A nanobody against the strands of FN3con

The starting design was a 121-residue nanobody that lay against the beta strands of FN3con, a synthetic fibronectin type III domain, using CDR3 and parts of its framework. Everything said here about structure and binding comes from computational prediction, not measurement.

Target: MHHHHHHLVPRGSPSPPGNLRVTDVTSTSVTLSWEPPPGPITGYRVEYREAGGEWKEVTVPGSETSYTVTGLKPGTEYEFRVRAVNGAGEGPPSSVSVTT

Starting design: QVQLQESGGGLEQPGGSLRLSCATSGVISSLPGVGWYRQAPGKQRELVATFFRTGSTKYADFVEGRFTISRDNAKNTVYLQMNGLRPEDTAVYYCHAAEDEPRLGATVKYWGQGTQVTVSS

A model of the two together, with the target as the first chain:
């Protein structure tokens, strides 16, 4: 309930990571790569789920632009989202889906 | 790599109309499918409509003839014309595109950022 705090100067949360792509797929893993959005980035949230499933989340350091999600079920479609995080907060995600 | 940007969402009255647009960074006519999904708060993302490379289209049953998907190859843009809007159409609408990745032996689906559609009750 912070939408009307008059002492806050709005500073944008980060833009979505650029060029999110799948760089490798195995039966049990997916490797994602992306480009940092403009400005200083302190981290990324990598979120994933199988269709209809609950989101799982991993925090990645802001110095990284790639991550491999492991422990996935074979032959299963997964959605992946990557959000950038800066001092103002977490931004909207870039998203891809692929089947292992 | 396909980048997608939605626009055209907003607030509308029941029975009103909106036209959503999704600009693609690639050659839209070469993509196996482009289309729209939606997600209401607390619900799963669900298909709304798909425009296939062949020119055929598919709609979810809940569309009931109210929405029309179209593709403009020259502008690399897909549209969703939404007529007869109802409060239950309130959701974030996502553009999506499929792309074959032969190097990976896979088809990857790319998603846009989403555009909010709100239909007052």
């Amino acid at each position: 309930m912070h939408h009307h705090h008059h002492h806050l100067v709005p500073r944008g949360s980060p833009s979505p990571p650029g060029n999110l792509r799948v760089t490798d797929v195995t039966s049990t893993s997916v490797t994602l790569s992306w480009e940092p959005p403009p400005g200083p980035i302190t981290g990324y949230r990598v979120e994933y789920r199988e269709a209809g499933g609950e989101w799982k989340e991993v925090t990645v350091p802001g110095s990284e632009t790639s991550y491999t999600v492991t422990g996935l079920k074979p032959g299963t479609e997964y959605e992946f989202r990557v959000r950038a995080v800066n001092g103002a907060g977490e931004g909207p995600p870039s998203s891809v889906s692929v089947t292992t | 790599q396909v980048q997608l940007q939605e626009s055209g969402g907003g607030l509308e009255q029941p029975g009103g109309s909106l036209r959503l647009s999704c600009a693609t960074s690639g050659v839209i006519s070469s993509l196996p499918g482009v289309g729209w999904y939606r997600q209401a708060p607390g619900k799963q993302r669900e298909l709304v409509a798909t425009f296939f490379r062949t020119g055929s289209t598919k709609y979810a049953d809940f569309v009931e003839g109210r929405f029309t998907i179209s593709r403009d190859n020259a502008k690399n843009t897909v549209y969703l014309q939404m007529n007869g809007l109802r409060p239950e159409d309130t959701a974030v609408y996502y553009c999506h595109a499929a792309e074959d990745e032969p190097r990976l032996g896979a088809t990857v689906k790319y998603w846009g950022q989403g555009t909010q559609v709100t239909v007052s009750s």

Residues are numbered sequentially along each chain. In the binder's CDR3, L104 rested on the target's V22, V108 on V22, V96 and V98, and Y110 on V96. The binder's K109 and framework W111 made backbone hydrogen bonds with the target's S97 and S95, much as neighbouring strands pair in a sheet. Around the edge, the binder's K109 and R45 formed salt bridges with E77 and E79, although R45 also lay near the target's like-charged R49. The binder's Q1, Q44 and Q113 added peripheral contacts.

The first design changed Y to L at position 110, and predicted binding was diminished. The tyrosine had lain against the target's V96, whereas with leucine the binder could not be placed reliably. Leucine is hydrophobic too, so greasiness alone was apparently not enough here.

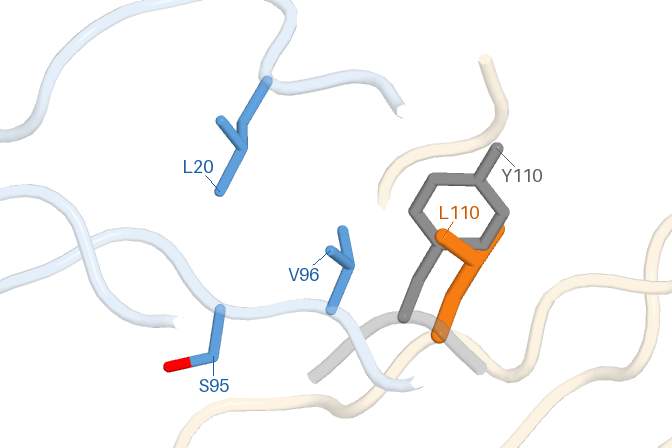
Y to L at position 110 near the target's L20, S95 and V96, with the old side chain gray, the new one orange and target residues blue. Throughout, dashed lines are the polar contacts of just the one model drawn; a bond that most other predictions lack is treated as absent in the text.

A design combining L to F at position 104 with Y to L at position 110 was predicted to lose affinity. The original residues had covered the target's V22 and V96, and their replacements gave no dependable pose. Since the edit at 110 had lost by itself, this said little about phenylalanine.

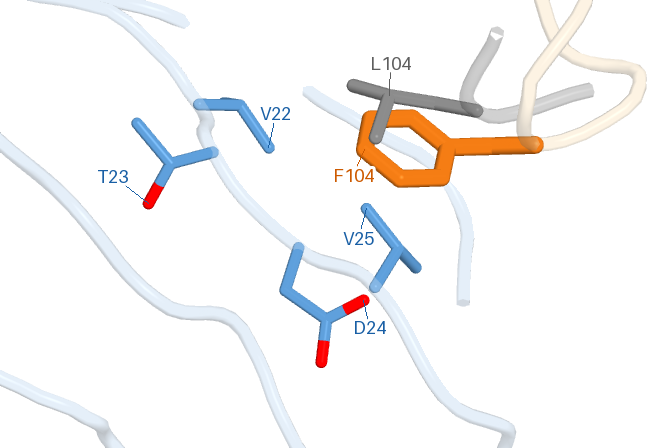
L to F at position 104, beside the target's V22, T23, D24 and V25.

With K to Y at position 109, modelled recognition of the target was poorer than in the best design so far, still the starting one. The lysine had paired with the target's E77 and lain along S97. Tyrosine keeps the backbone groups but trades a flexible, charged chain for a rigid ring, and either difference might explain why the pose became uncertain.

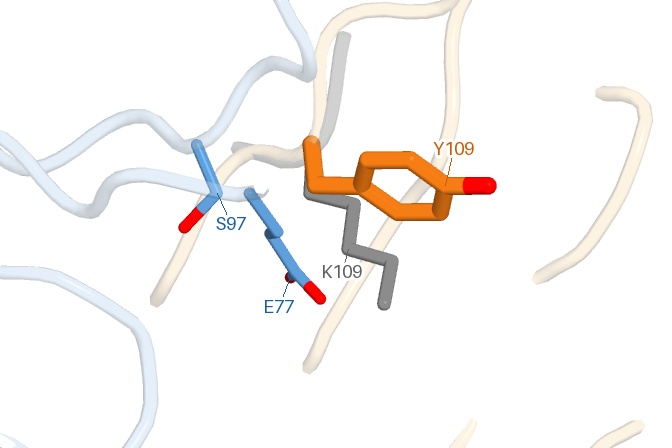
K to Y at position 109, with the target's E77 and S97.

Changing T to I at position 107 and Y to R at position 110 left the expected affinity lower. The threonine had only grazed the target's S97 and V98, while the tyrosine sat on V96. A charged group beside that valine was plausibly unwelcome, but no clear pose emerged and the edits could not be separated.

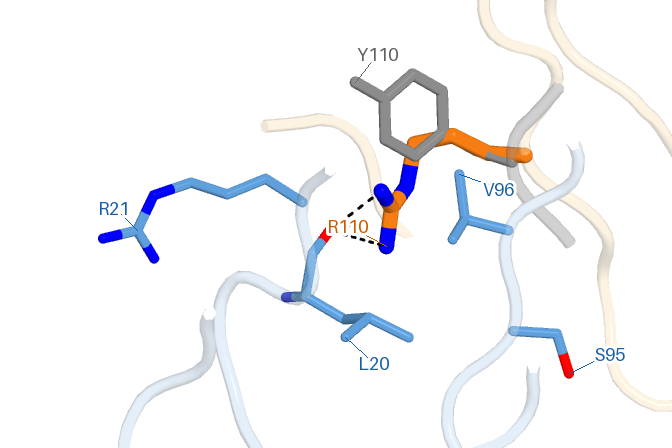
Y to R at position 110, near the target's L20, R21, S95 and V96.

After L to V at position 104 and K to T at position 109, the binder was predicted to bind more loosely. Both replacements are shorter and beta-branched, so they may have fallen short of the target's V22 and E77. The model offered no trustworthy arrangement in which to check this.

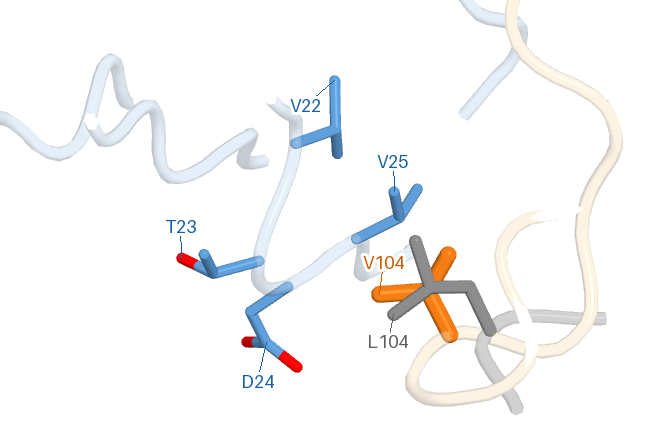
L to V at position 104, against the target's V22 through V25.

Carrying L to I at position 104 and Y to G at position 110, the design was computed to be a weaker binder, with its placement unresolved. Isoleucine reshaped the side chain that had met the target's V22. Glycine removed the one on V96 altogether and probably loosened the backbone as well.

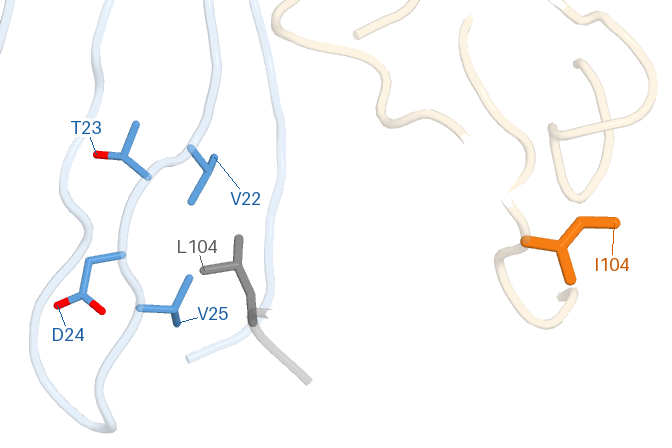
L to I at position 104, overlaid on the earlier design's pose beside the target's V22 through V25.

Next came L to M at position 104 with A to L at position 106, which reduced predicted binding. The leucine had rested on the target's V22, and the alanine had just reached V98. Both positions stayed hydrophobic, yet the binder found no settled position, which suggested that shape mattered at one or both.

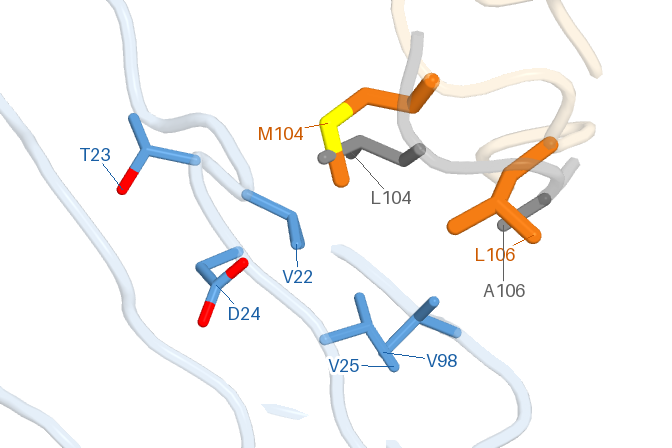
L to M at position 104 and A to L at position 106, with the target's V22 through V25 and V98.

The design with only L to T at position 104 also lost affinity in the prediction, and its pose was unreliable. This isolated the position. Threonine is shorter and more polar than leucine, and presumably made a poorer cover for the target's V22.

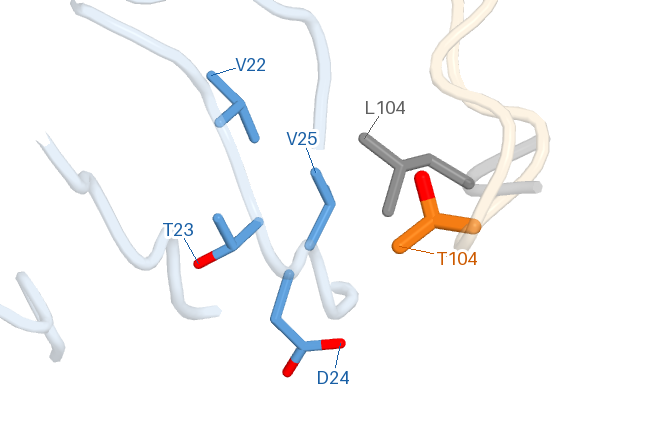
L to T at position 104, facing the target's V22, T23, D24 and V25.

With R to N at position 103 and L to G at position 104, computed recognition fell below that of the starting design. The arginine had merely brushed the target's V22 and T23. Removing the leucine from V22 was the likelier cause, though the paired edits and an ill-defined complex left that unproven.

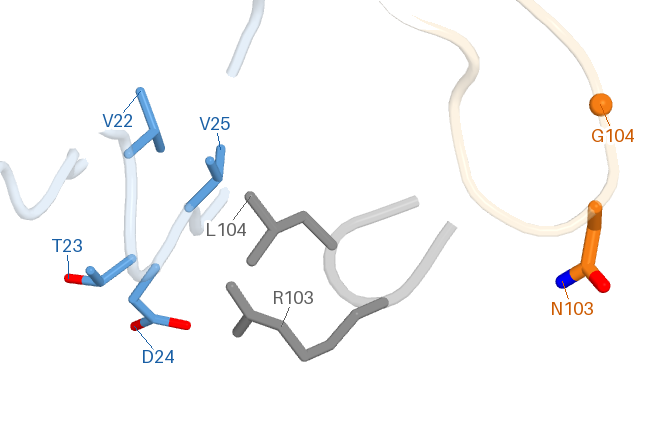
R to N at position 103 and L to G at position 104, superposed on the earlier pose by the target's V22 through V25.

Changing F to P at position 52, in CDR2, left the predicted affinity higher, and this became the best design so far. Neither residue made a lasting contact with the target, and the binder's Q44 actually came away from the target's G52. The contacts did not explain the gain. Proline restricts the backbone, so an effect on the binder's own conformation was one possibility.

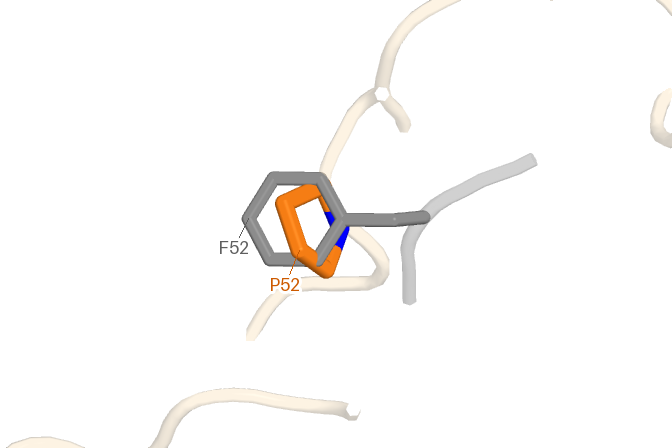
F to P at position 52, with the old binder laid onto the new pose and no target residue near enough to draw.

After E to L at position 99 and D to Y at position 100 were added, the binder was expected to bind tighter, and both edits were carried forward. Neither position touched the target steadily, before or after. Elsewhere, the backbone hydrogen bond from the binder's W111 to S95, seen at the start, was regained, while V108 slipped off the target's V96. Removing these acidic side chains may have changed how CDR3 settled, but neither edit could be credited alone.

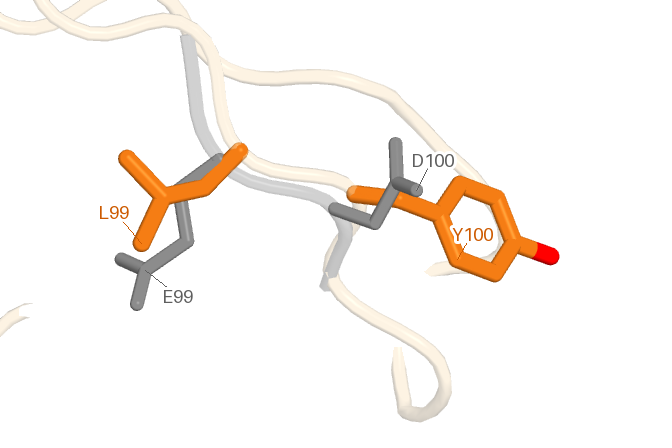
E to L at position 99 and D to Y at position 100, with no target residue within drawing distance.

Carrying V to N at position 108, the next design was predicted to be a far weaker binder than the best design so far. The valine had nestled against the target's V22 and V98, and with asparagine no convincing pose was found. An amide among those valines would probably give up water without finding good hydrogen-bond partners.

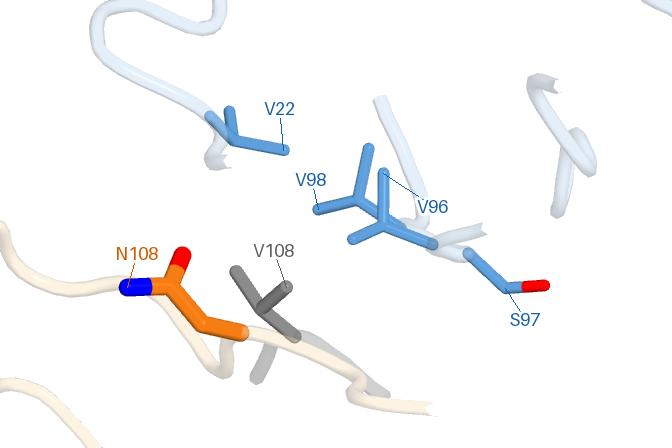
V to N at position 108, set on the earlier design's pose among the target's V22, V96, S97 and V98.

Pairing L to G at position 104 with Y to F at position 110 sharply diminished modelled binding and left the pose in doubt. By now the leucine lay across the target's V22, T23 and D24, a surface glycine could not cover. Phenylalanine kept a ring for V96, but the cost of losing the hydroxyl could not be read separately.

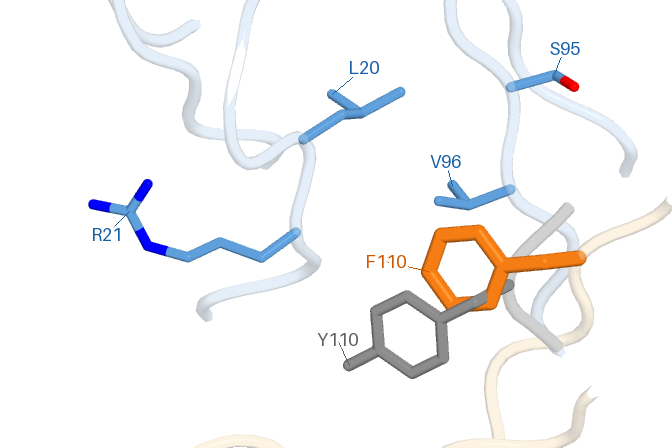
Y to F at position 110, beside the target's L20, R21, S95 and V96.

The design with L to Y at position 104 and V to Y at position 108 lost a great deal of predicted affinity. Y104 extended the leucine's footprint to the target's V25 and hydrogen-bonded to the backbone of T23. Y108 traded packing on V22 and V98 for L20, R21 and V96, and bonded to the backbone of V22. But the pose shifted. The binder's A106 moved onto V22 and V98, T107 took over the backbone pairing with S97 from K109, and the salt bridges to E77 and E79 broke. The bulky rings seemed to have won local contacts by pushing the loop out of register.

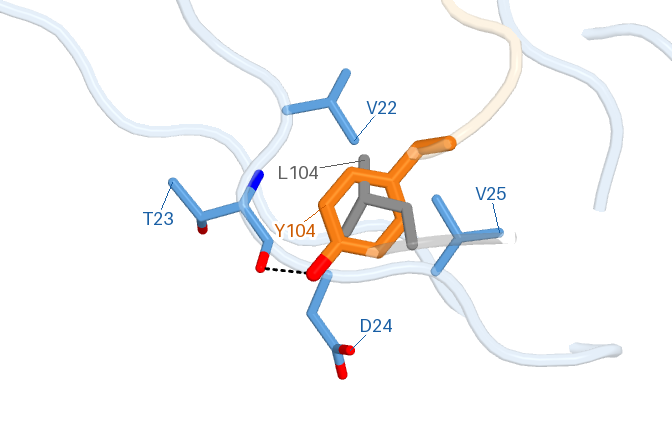
L to Y at position 104, along the target's V22 through V25.

With R to Y at position 103 and T to Y at position 107, predicted recognition was poorer than in the best design so far. The arginine had skimmed the target's T23, whereas Y103 lay against it and hydrogen-bonded to the backbone of V22. Position 107 stayed at the fringe, near S97 and V98. The binder's L104 and V108 also picked up V25 and V96, so the contacts gave no explanation for the loss.

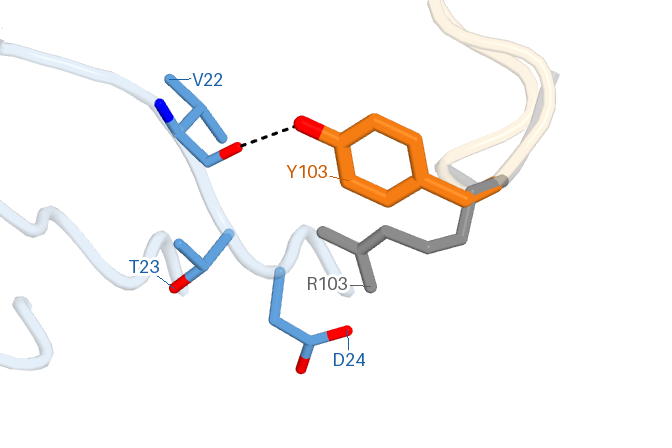
R to Y at position 103, near the target's V22, T23 and D24.

Changing L to G at position 104 and Y to W at position 110 left the computed affinity much lower, with no credible placement. A larger ring in place of the tyrosine on the target's V96 did not make up for stripping the leucine from V22, T23 and D24, and it may have added a problem of its own.

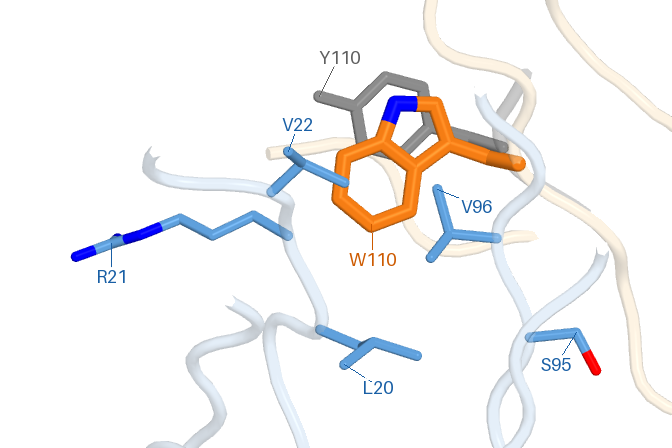
Y to W at position 110, with the target's L20, R21, V22, S95 and V96.

After A to D at position 98 and A to V at position 106, the binder was predicted to bind tighter, and both edits were kept. Position 98 had no consistent target contact as either residue. A106 had hardly reached the target's V98 and T99, but V106 sat properly against V98, and the binder's V108 regained V96. Fuller cover of these valines was a plausible reason, although the aspartate may have contributed. The gain came despite K109 losing its salt bridge to E77.

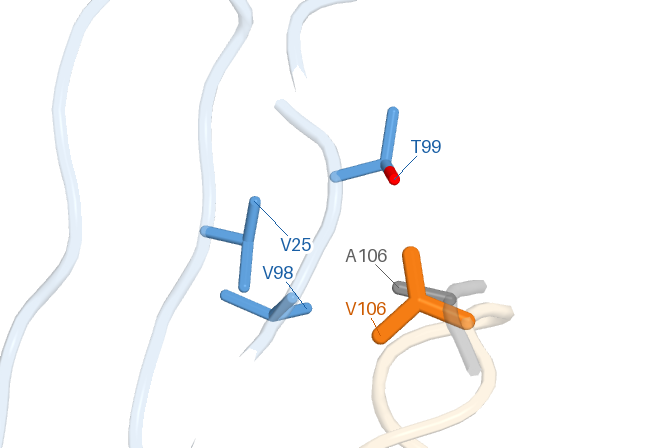
A to V at position 106, beside the target's V25, V98 and T99.

That design was the best overall, with a confidently modelled interface and far better predicted binding than the start. It carried P52, D98, L99, Y100 and V106.

Final design: QVQLQESGGGLEQPGGSLRLSCATSGVISSLPGVGWYRQAPGKQRELVATFPRTGSTKYADFVEGRFTISRDNAKNTVYLQMNGLRPEDTAVYYCHADLYEPRLGVTVKYWGQGTQVTVSS

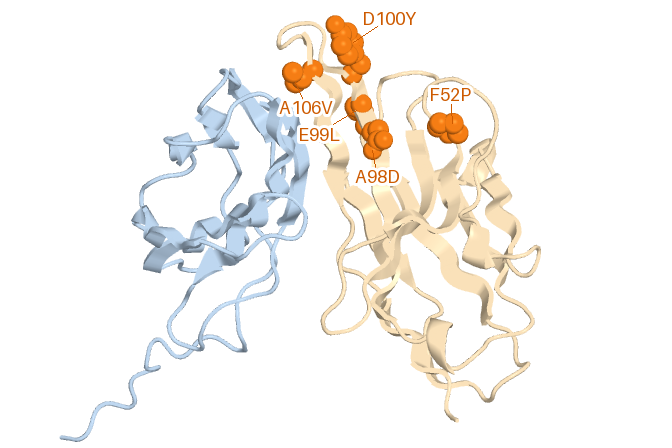
The whole final complex, with the target pale blue, the binder pale orange and side chains that differ from the start as orange spheres.

For this target, the predictions favor compact hydrophobic side chains over its V22, V96 and V98: leucine at binder position 104, valine at 108 and, less certainly, valine at 106. They favor keeping Y110 on V96, and the backbone pairing of K109 and W111 with S97 and S95. Lysine remained the preferred residue at 109 even though its salt bridge proved dispensable, while the binder's R45 still paired with E79 in the best design. They disfavor polar residues at 104 or 108, glycine at 104, and large rings at both together. Extra contacts did not guarantee a gain, and edits away from the interface, such as proline at 52, could improve predicted binding while leaving the central contacts in place.